# Reading side-chain substitutions in a nanobody against an MmcQ/YjbR protein

The target is an MmcQ/YjbR family DNA-binding protein from a Flavobacteriales bacterium: MSDCNYKMLSSNEIGNVLYCKEYQEMIIGVGTFILKFKDEQPKIFLKALLGTKDEYDLKKNHLVEKVFLKTPVKNMMLALSWEELNLSIDLLQVAFLNLEVSEILAVKI

The starting binder is a nanobody: QLQLVESGGGLVQAGGSMRLSCAASRNIANMMMGWHRQAPGKQRELVAKIATRTTVYADSVKGRFTISRDNTKNTVYLQMNSLKVEDTAVYYCAAFDWKDDRYYWGQGTQVTVSS

Predicted structure:
Amino acid sequence: MSDCNYKMLSSNEIGNVLYCKEYQEMIIGVGTFILKFKDEQPKIFLKALLGTKDEYDLKKNHLVEKVFLKTPVKNMMLALSWEELNLSIDLLQVAFLNLEVSEILAVKI
Amino acid sequence: QLQLVESGGGLVQAGGSMRLSCAASRNIANMMMGWHRQAPGKQRELVAKIATRTTVYADSVKGRFTISRDNTKNTVYLQMNSLKVEDTAVYYCAAFDWKDDRYYWGQGTQVTVSS
Repeated sequence: MSDCNYKMLSSNEIGNVLYCKEYQEMIIGVGTFILKFKDEQPKIFLKALLGTKDEYDLKKNHLVEKVFLKTPVKNMMLALSWEELNLSIDLLQVAFLNLEVSEILAVKI
Repeated sequence: QLQLVESGGGLVQAGGSMRLSCAASRNIANMMMGWHRQAPGKQRELVAKIATRTTVYADSVKGRFTISRDNTKNTVYLQMNSLKVEDTAVYYCAAFDWKDDRYYWGQGTQVTVSS
């Protein structure tokens, strides 16, 4: 592999996030899935996870076994336990934090 | 709209401890929360950040300060131990709301460490 030097931005019990600055490509490994995102897609995914958590928090239904997220594949949803949802959110938030920190000296918007 | 109000600052002797609190006006459970500080004549600097559970600290405070959150009370804390005169600053609570891509800041609380 010589096209891109991936750097690990975050890791936890559910997976890891790798980032390639050259192609602005983020590889998100969550459980048994690998999600390959470019540009704004990783932030859109994080917002979807947060929106899903808010929806279930408003219902005060944290006892459900699985929380469901829609995917771009019409006939497929992600099913995450409450713990898996929160681990995924933390994984991505830490990834963006580490990306932001590595560029703090360059001042980012 | 989010309002943040810091409390718990004051005067403390070097080597002492102090706990700062930051009360938020609404649910902060999914926000990135943090503390920054500004000493006289210096630029504001990061002290600590906390995601859902993961924490990050500035090197100058590692091992001495602990950030934590209580989402049921919409409150973030900064426990400061082994305080040094160099820790004297105005401490600001900060929140990043992923939904509107904006930082929110409190008005700050003064911490003064005397030798």

The site is helical, with the target's hydrophobic L46, L50, V94, F96 and L97 lying among polar K43, K47, D54, D90, Q93 and E100. Numbering is sequential along each chain, not an antibody scheme.

All structures and outcomes here are computed rather than measured, so real binding may differ. Each variant is compared with the baseline, the best design so far.

## CDR1 and CDR2 around target Q93

M32D puts a carboxylate in CDR1, where methionine lies against target Q93 and L97. Predicted affinity falls. No reliable pose emerges, plausibly because a charge is costly to bury beside leucine.

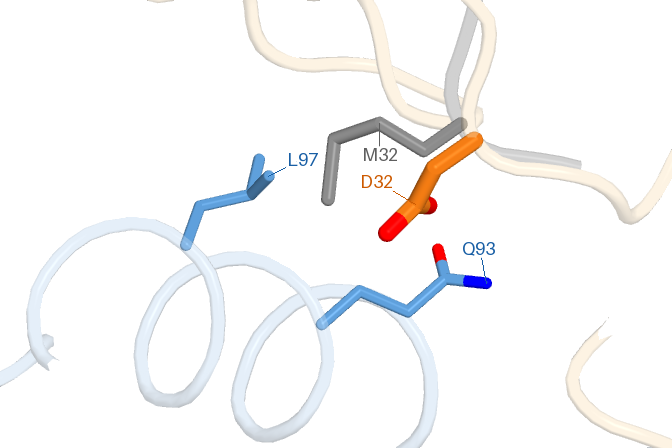
M32D near target Q93 and L97, with the old side chain gray, the new one orange and target residues blue. Throughout, dashed lines are the polar contacts of just the one model drawn; the text follows the consensus of the predictions, so the two can differ.

A51R lengthens a CDR2 alanine that touches target Q93. This lowers predicted affinity and leaves the nanobody's placement uncertain. There may be too little room for arginine.

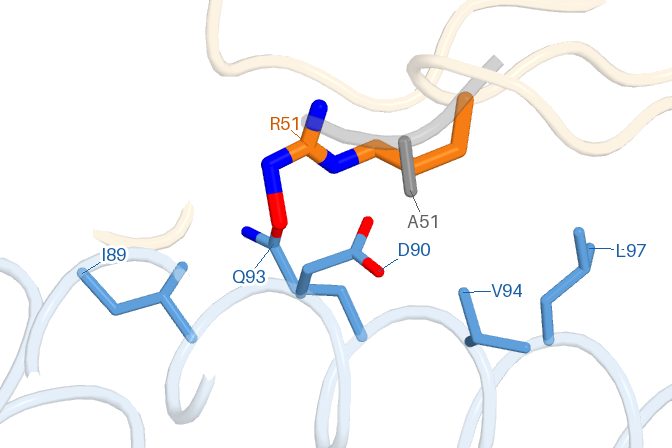
A51R with target D90, Q93, V94 and L97.

## CDR3 beside target L46

W98F trims a CDR3 ring that contacts target L46, L50, Q93 and F96. Predicted affinity rises sharply, and the variant becomes the baseline. Phenylalanine keeps the contacts with target L46 and Q93, and may fit between them more comfortably than the larger indole.

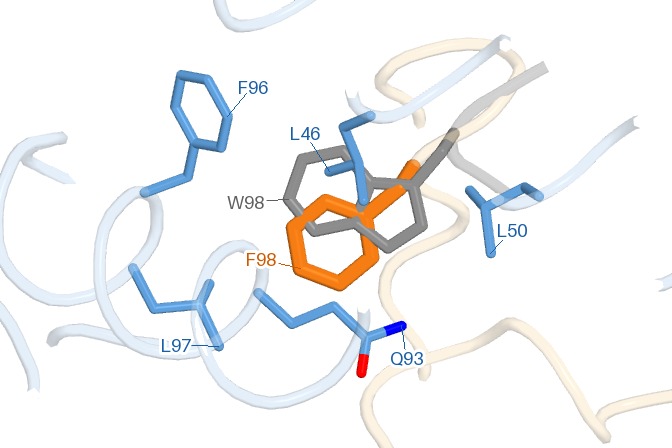
W98F among target L46, L50, Q93 and F96.

F98S exchanges that ring, resting on target L46 and Q93, for a small polar group. Predicted affinity drops. The pose shifts and serine only grazes the surface, probably leaving a hydrophobic space unfilled.

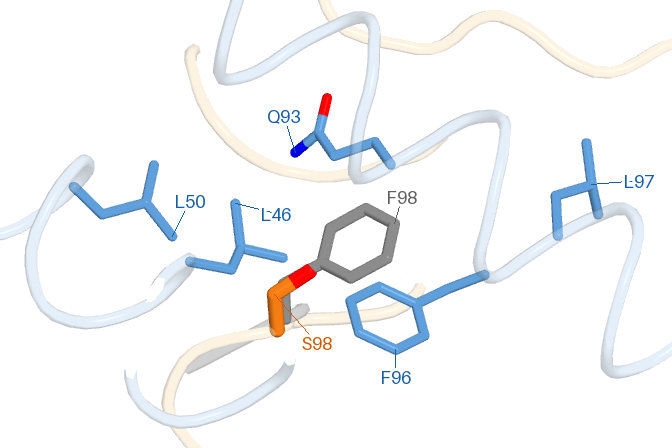
F98S among target L46, L50, Q93 and F96.

## The charged rim and neighboring hydrophobic patches

T54N/D101Y alters two loops. In CDR2, T54 hydrogen-bonds to target D90 and touches V94, while CDR3's D101 forms salt bridges with target K43 and K47. Predicted affinity falls steeply, with no dependable pose. Lost packing or an ill-fitting tyrosine could be responsible, but the effects cannot be separated.

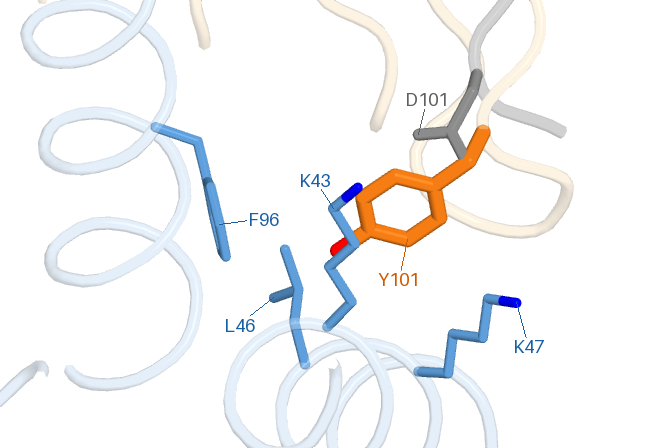
D101Y with target K43, L46, K47 and F96.

N30Y/D101N neutralizes the same aspartate and enlarges CDR1's N30, which touches target L50 and hydrogen-bonds to D54 and, through its backbone, Q93. Predicted affinity rises, and both substitutions carry forward.

Binder Y30 keeps the L50 and Q93 contacts, while N101 gives up the salt bridges. In the shifted pose, binder K49 pairs with target E100, binder A51 and V56 meet target L97, and binder T52 loses its backbone hydrogen bonds to target D90 and Q93. Better seating on L97 may outweigh the lost polar bonds, though neither substitution can be credited alone.

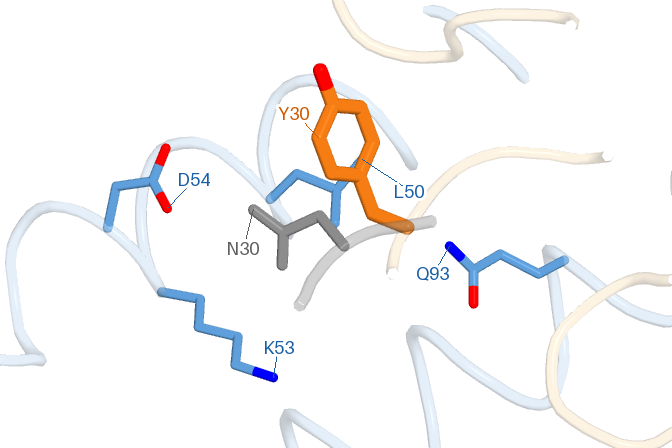
N30Y with target L50, K53, D54 and Q93.

A51F introduces a ring where alanine now sits against target Q93 and L97. The loss of predicted affinity is large, and no convincing complex forms. Since arginine also loses here, the limit is probably size.

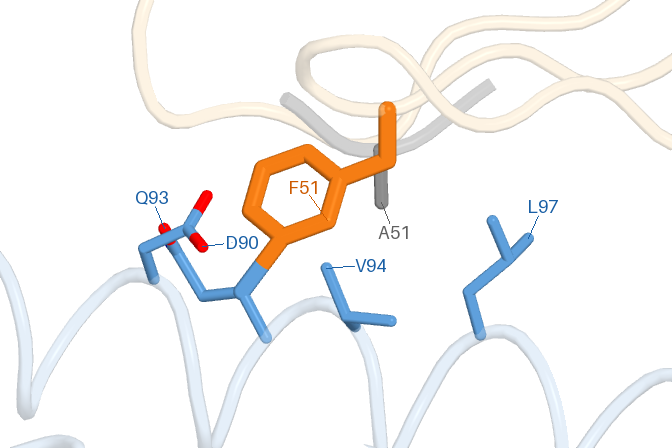
A51F with target D90, Q93, V94 and L97.

Y30R replaces the tyrosine lying on target L50 with a positive side chain. Predicted affinity plunges. Arginine gains a salt bridge to target D54, but the pose moves, breaking binder K49's bridge to target E100 and A51's contact with target L97. The local gain apparently costs more elsewhere.

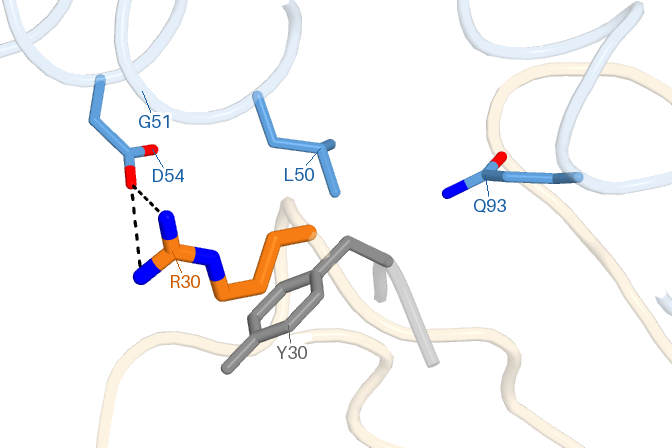
Y30R with target L50, D54 and Q93.

K99G removes a CDR3 lysine that rests on target L50, pairs with D54 and makes a backbone hydrogen bond to K47. Predicted affinity falls far below the baseline, and the pose becomes uncertain. Glycine offers neither charge nor packing, and may also loosen the loop.

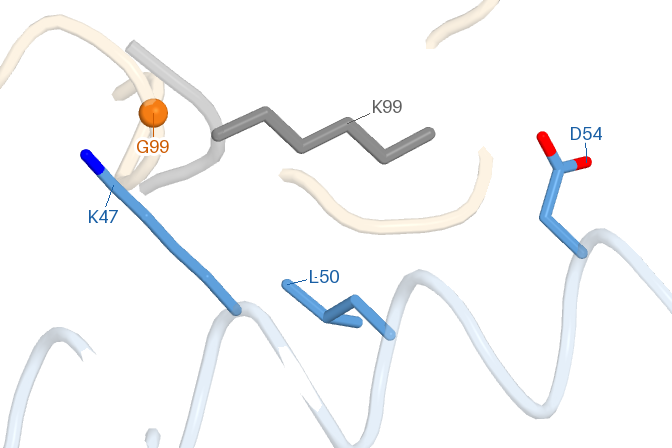
K99G with target K47, L50 and D54.

## In and around the target L97 and E100 patch

M32I/T54I places isoleucine at two binder positions touching target L97, with T54 also reaching target V94. A steep fall in predicted affinity follows, without a well-defined complex. Branching at 32 or extra bulk at 54 could disturb the fit.

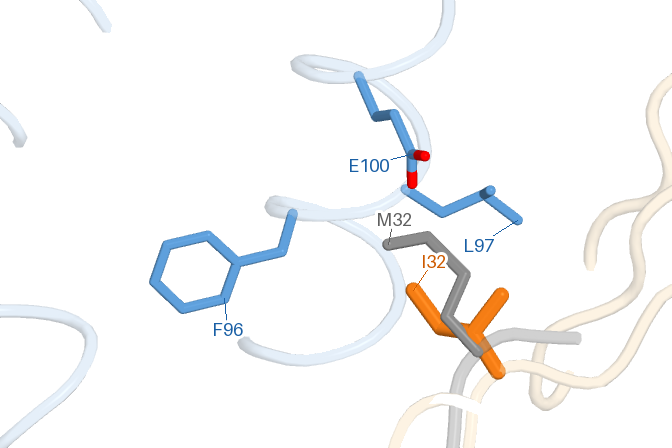
M32I with target F96, L97 and E100.

T55A shortens a CDR2 threonine that has no consistent contact with the target. Predicted affinity drops heavily. Alanine makes no lasting contact either, so the contacts do not explain this result.

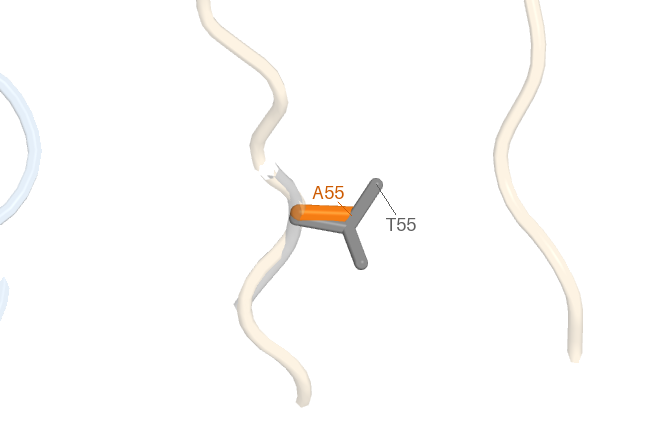
T55A, with no target residue close enough to draw.

M32N/Y103F makes the binder residue on target L97 polar and removes the hydroxyl from CDR3's Y103, which hydrogen-bonds to target E100. Predicted affinity is much lower, and the nanobody cannot be placed reliably. Either lost hydrophobic contact or the missing hydrogen bond could account for it.

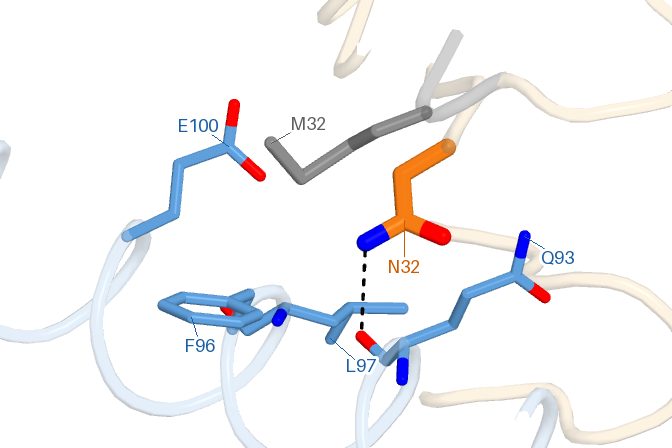
M32N with target Q93, F96, L97 and E100.

M32Y swaps the methionine on target L97 for an aromatic residue. This sharply reduces predicted affinity and yields no trustworthy pose. A rigid ring may not fit where a flexible chain does.

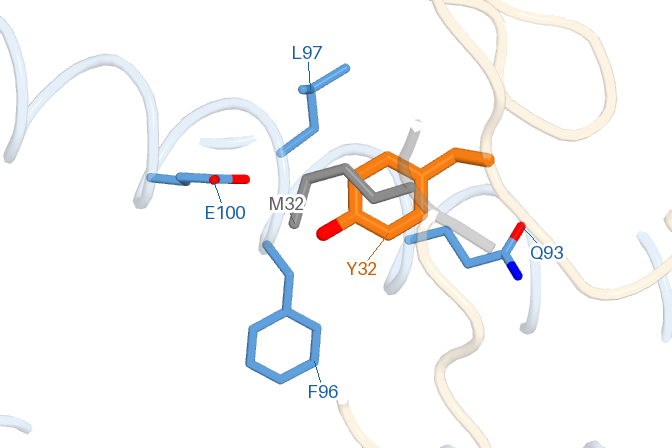
M32Y with target Q93, F96, L97 and E100.

M32V/I50Y shortens that methionine and enlarges CDR2's I50, which only brushes target L97. Predicted affinity declines. Binder V32 touches target Q93 and L97, while Y50 finds no stable partner. The pose shifts, and the likely cost is that binder A51 and V56 leave target L97 while K49 loses its salt bridge.

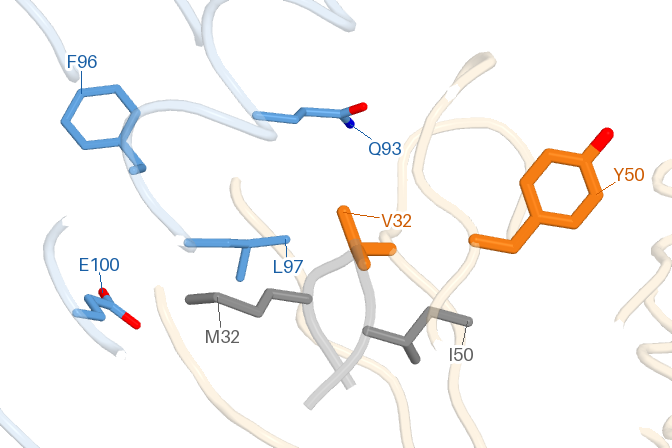
M32V/I50Y with target Q93, F96, L97 and E100.

Y103N replaces the tyrosine that both leans on and hydrogen-bonds to target E100. Predicted affinity falls. In a shifted pose, asparagine contacts target K108 and I109 and bonds to the K108 backbone. This seems a poor trade, as binder K49, A51 and V56 lose the same contacts as in the previous variant.

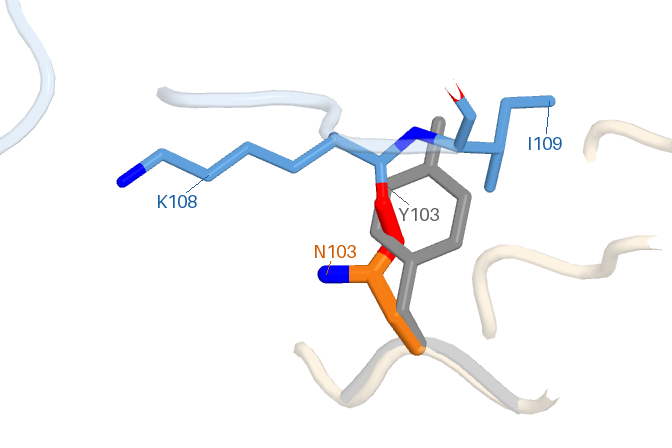
Y103N near target K108 and I109, with the old binder laid onto the new pose.

## The aromatic contacts at target L50 and L46

Y30F/V56Y removes the hydroxyl from the ring on target L50 and enlarges a CDR2 valine touching target L97 and V101. Predicted affinity falls a long way, leaving the binding mode unresolved. Crowding at binder position 56 is plausible, but the hydroxyl at 30 may matter too.

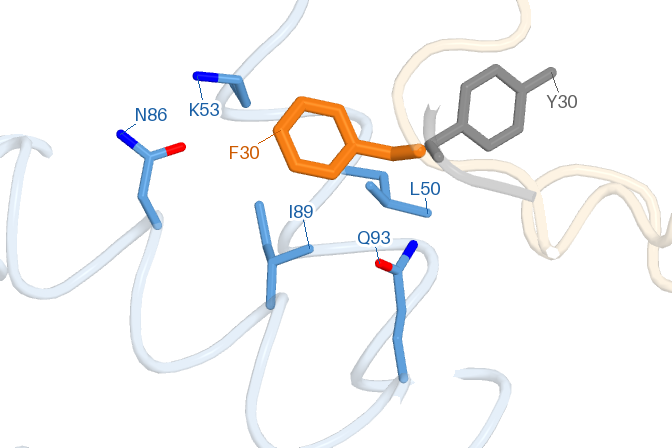
Y30F with target L50, K53, I89 and Q93.

F98K puts lysine in place of the ring now contacting target L46, Q93 and F96. The result is a large fall in predicted affinity, with no settled pose. Like serine, lysine probably suits this largely nonpolar spot poorly.

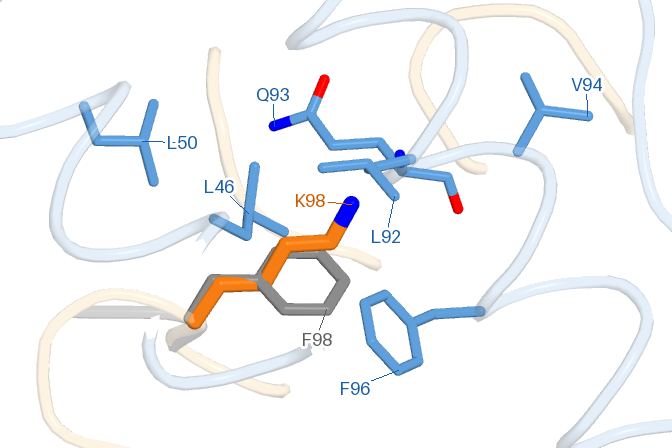
F98K near target L46, Q93 and F96, with the variant laid onto the earlier design's pose.

## CDR2 at target D90

T52L gives the binder a larger, nonpolar side chain where threonine touches target D90 and Q93. Predicted affinity drops sharply. Leucine reaches target N86, I89 and D90, and the backbone hydrogen bonds to D90 and Q93 return. These added contacts do not explain the loss, though the bulk may strain the fit.

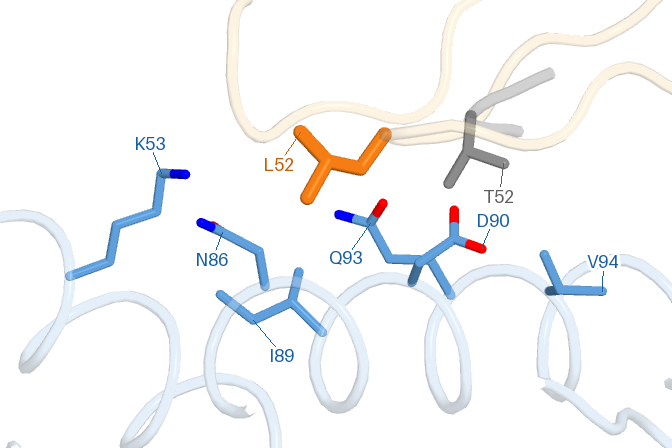
T52L with target N86, I89, D90 and Q93.

T52A cuts the same threonine, beside target D90 and Q93, back to a methyl group. Predicted affinity rises, and the substitution is kept. Alanine touches only target D90. Taken with leucine, this suggests that a small residue lets CDR2 settle more easily against the helix.

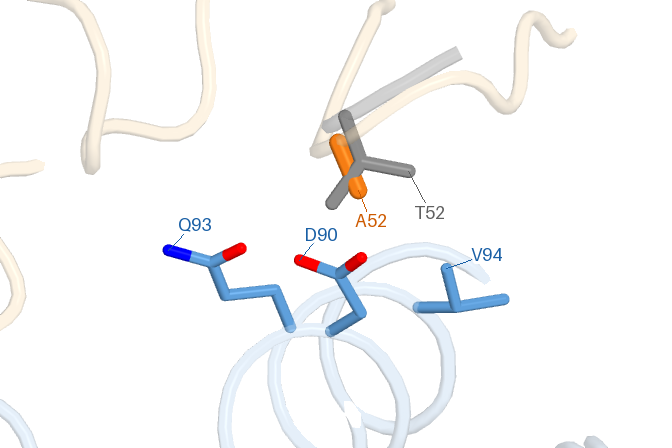
T52A with target D90, Q93 and V94.

## The whole interface

The best design carries N30Y/T52A/W98F/D101N and has a predicted affinity far above that of the start: QLQLVESGGGLVQAGGSMRLSCAASRNIAYMMMGWHRQAPGKQRELVAKIAARTTVYADSVKGRFTISRDNTKNTVYLQMNSLKVEDTAVYYCAAFDFKDNRYYWGQGTQVTVSS

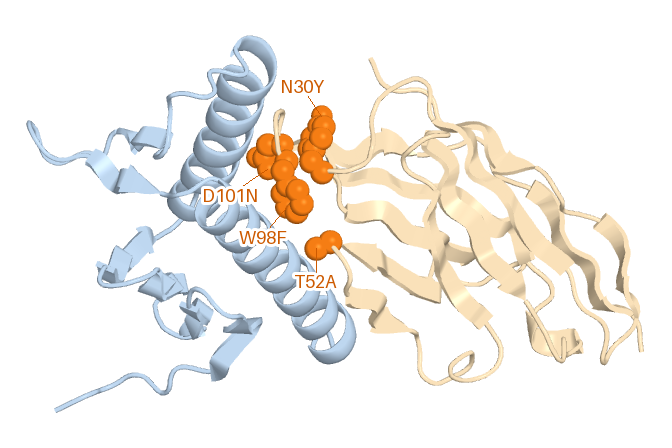
The final complex, with the target pale blue, the binder pale orange and side chains that differ from the start as orange spheres.

The predictions favor a binder that covers target L97 closely, using M32, K49, A51, T54 and V56. Every variant replacing the flexible M32 loses, and alanine is the best residue tried at binder positions 51 and 52. Phenylalanine is preferred at binder position 98, against target L46, Q93 and F96. Tyrosine at 30 appears to suit target L50, although its gain comes together with D101N.

Around this core, the favored designs pair binder K99 with target D54, and binder K49 and Y103 with target E100. The salt bridges to target K43 and K47 appear dispensable.

The predictions argue against bulk at binder positions 51 and 52, small polar or charged residues at 98, glycine at 99 and alanine at 55. They also disfavor a new salt bridge or hydrogen bond that comes at the expense of the contacts around target L97 and E100.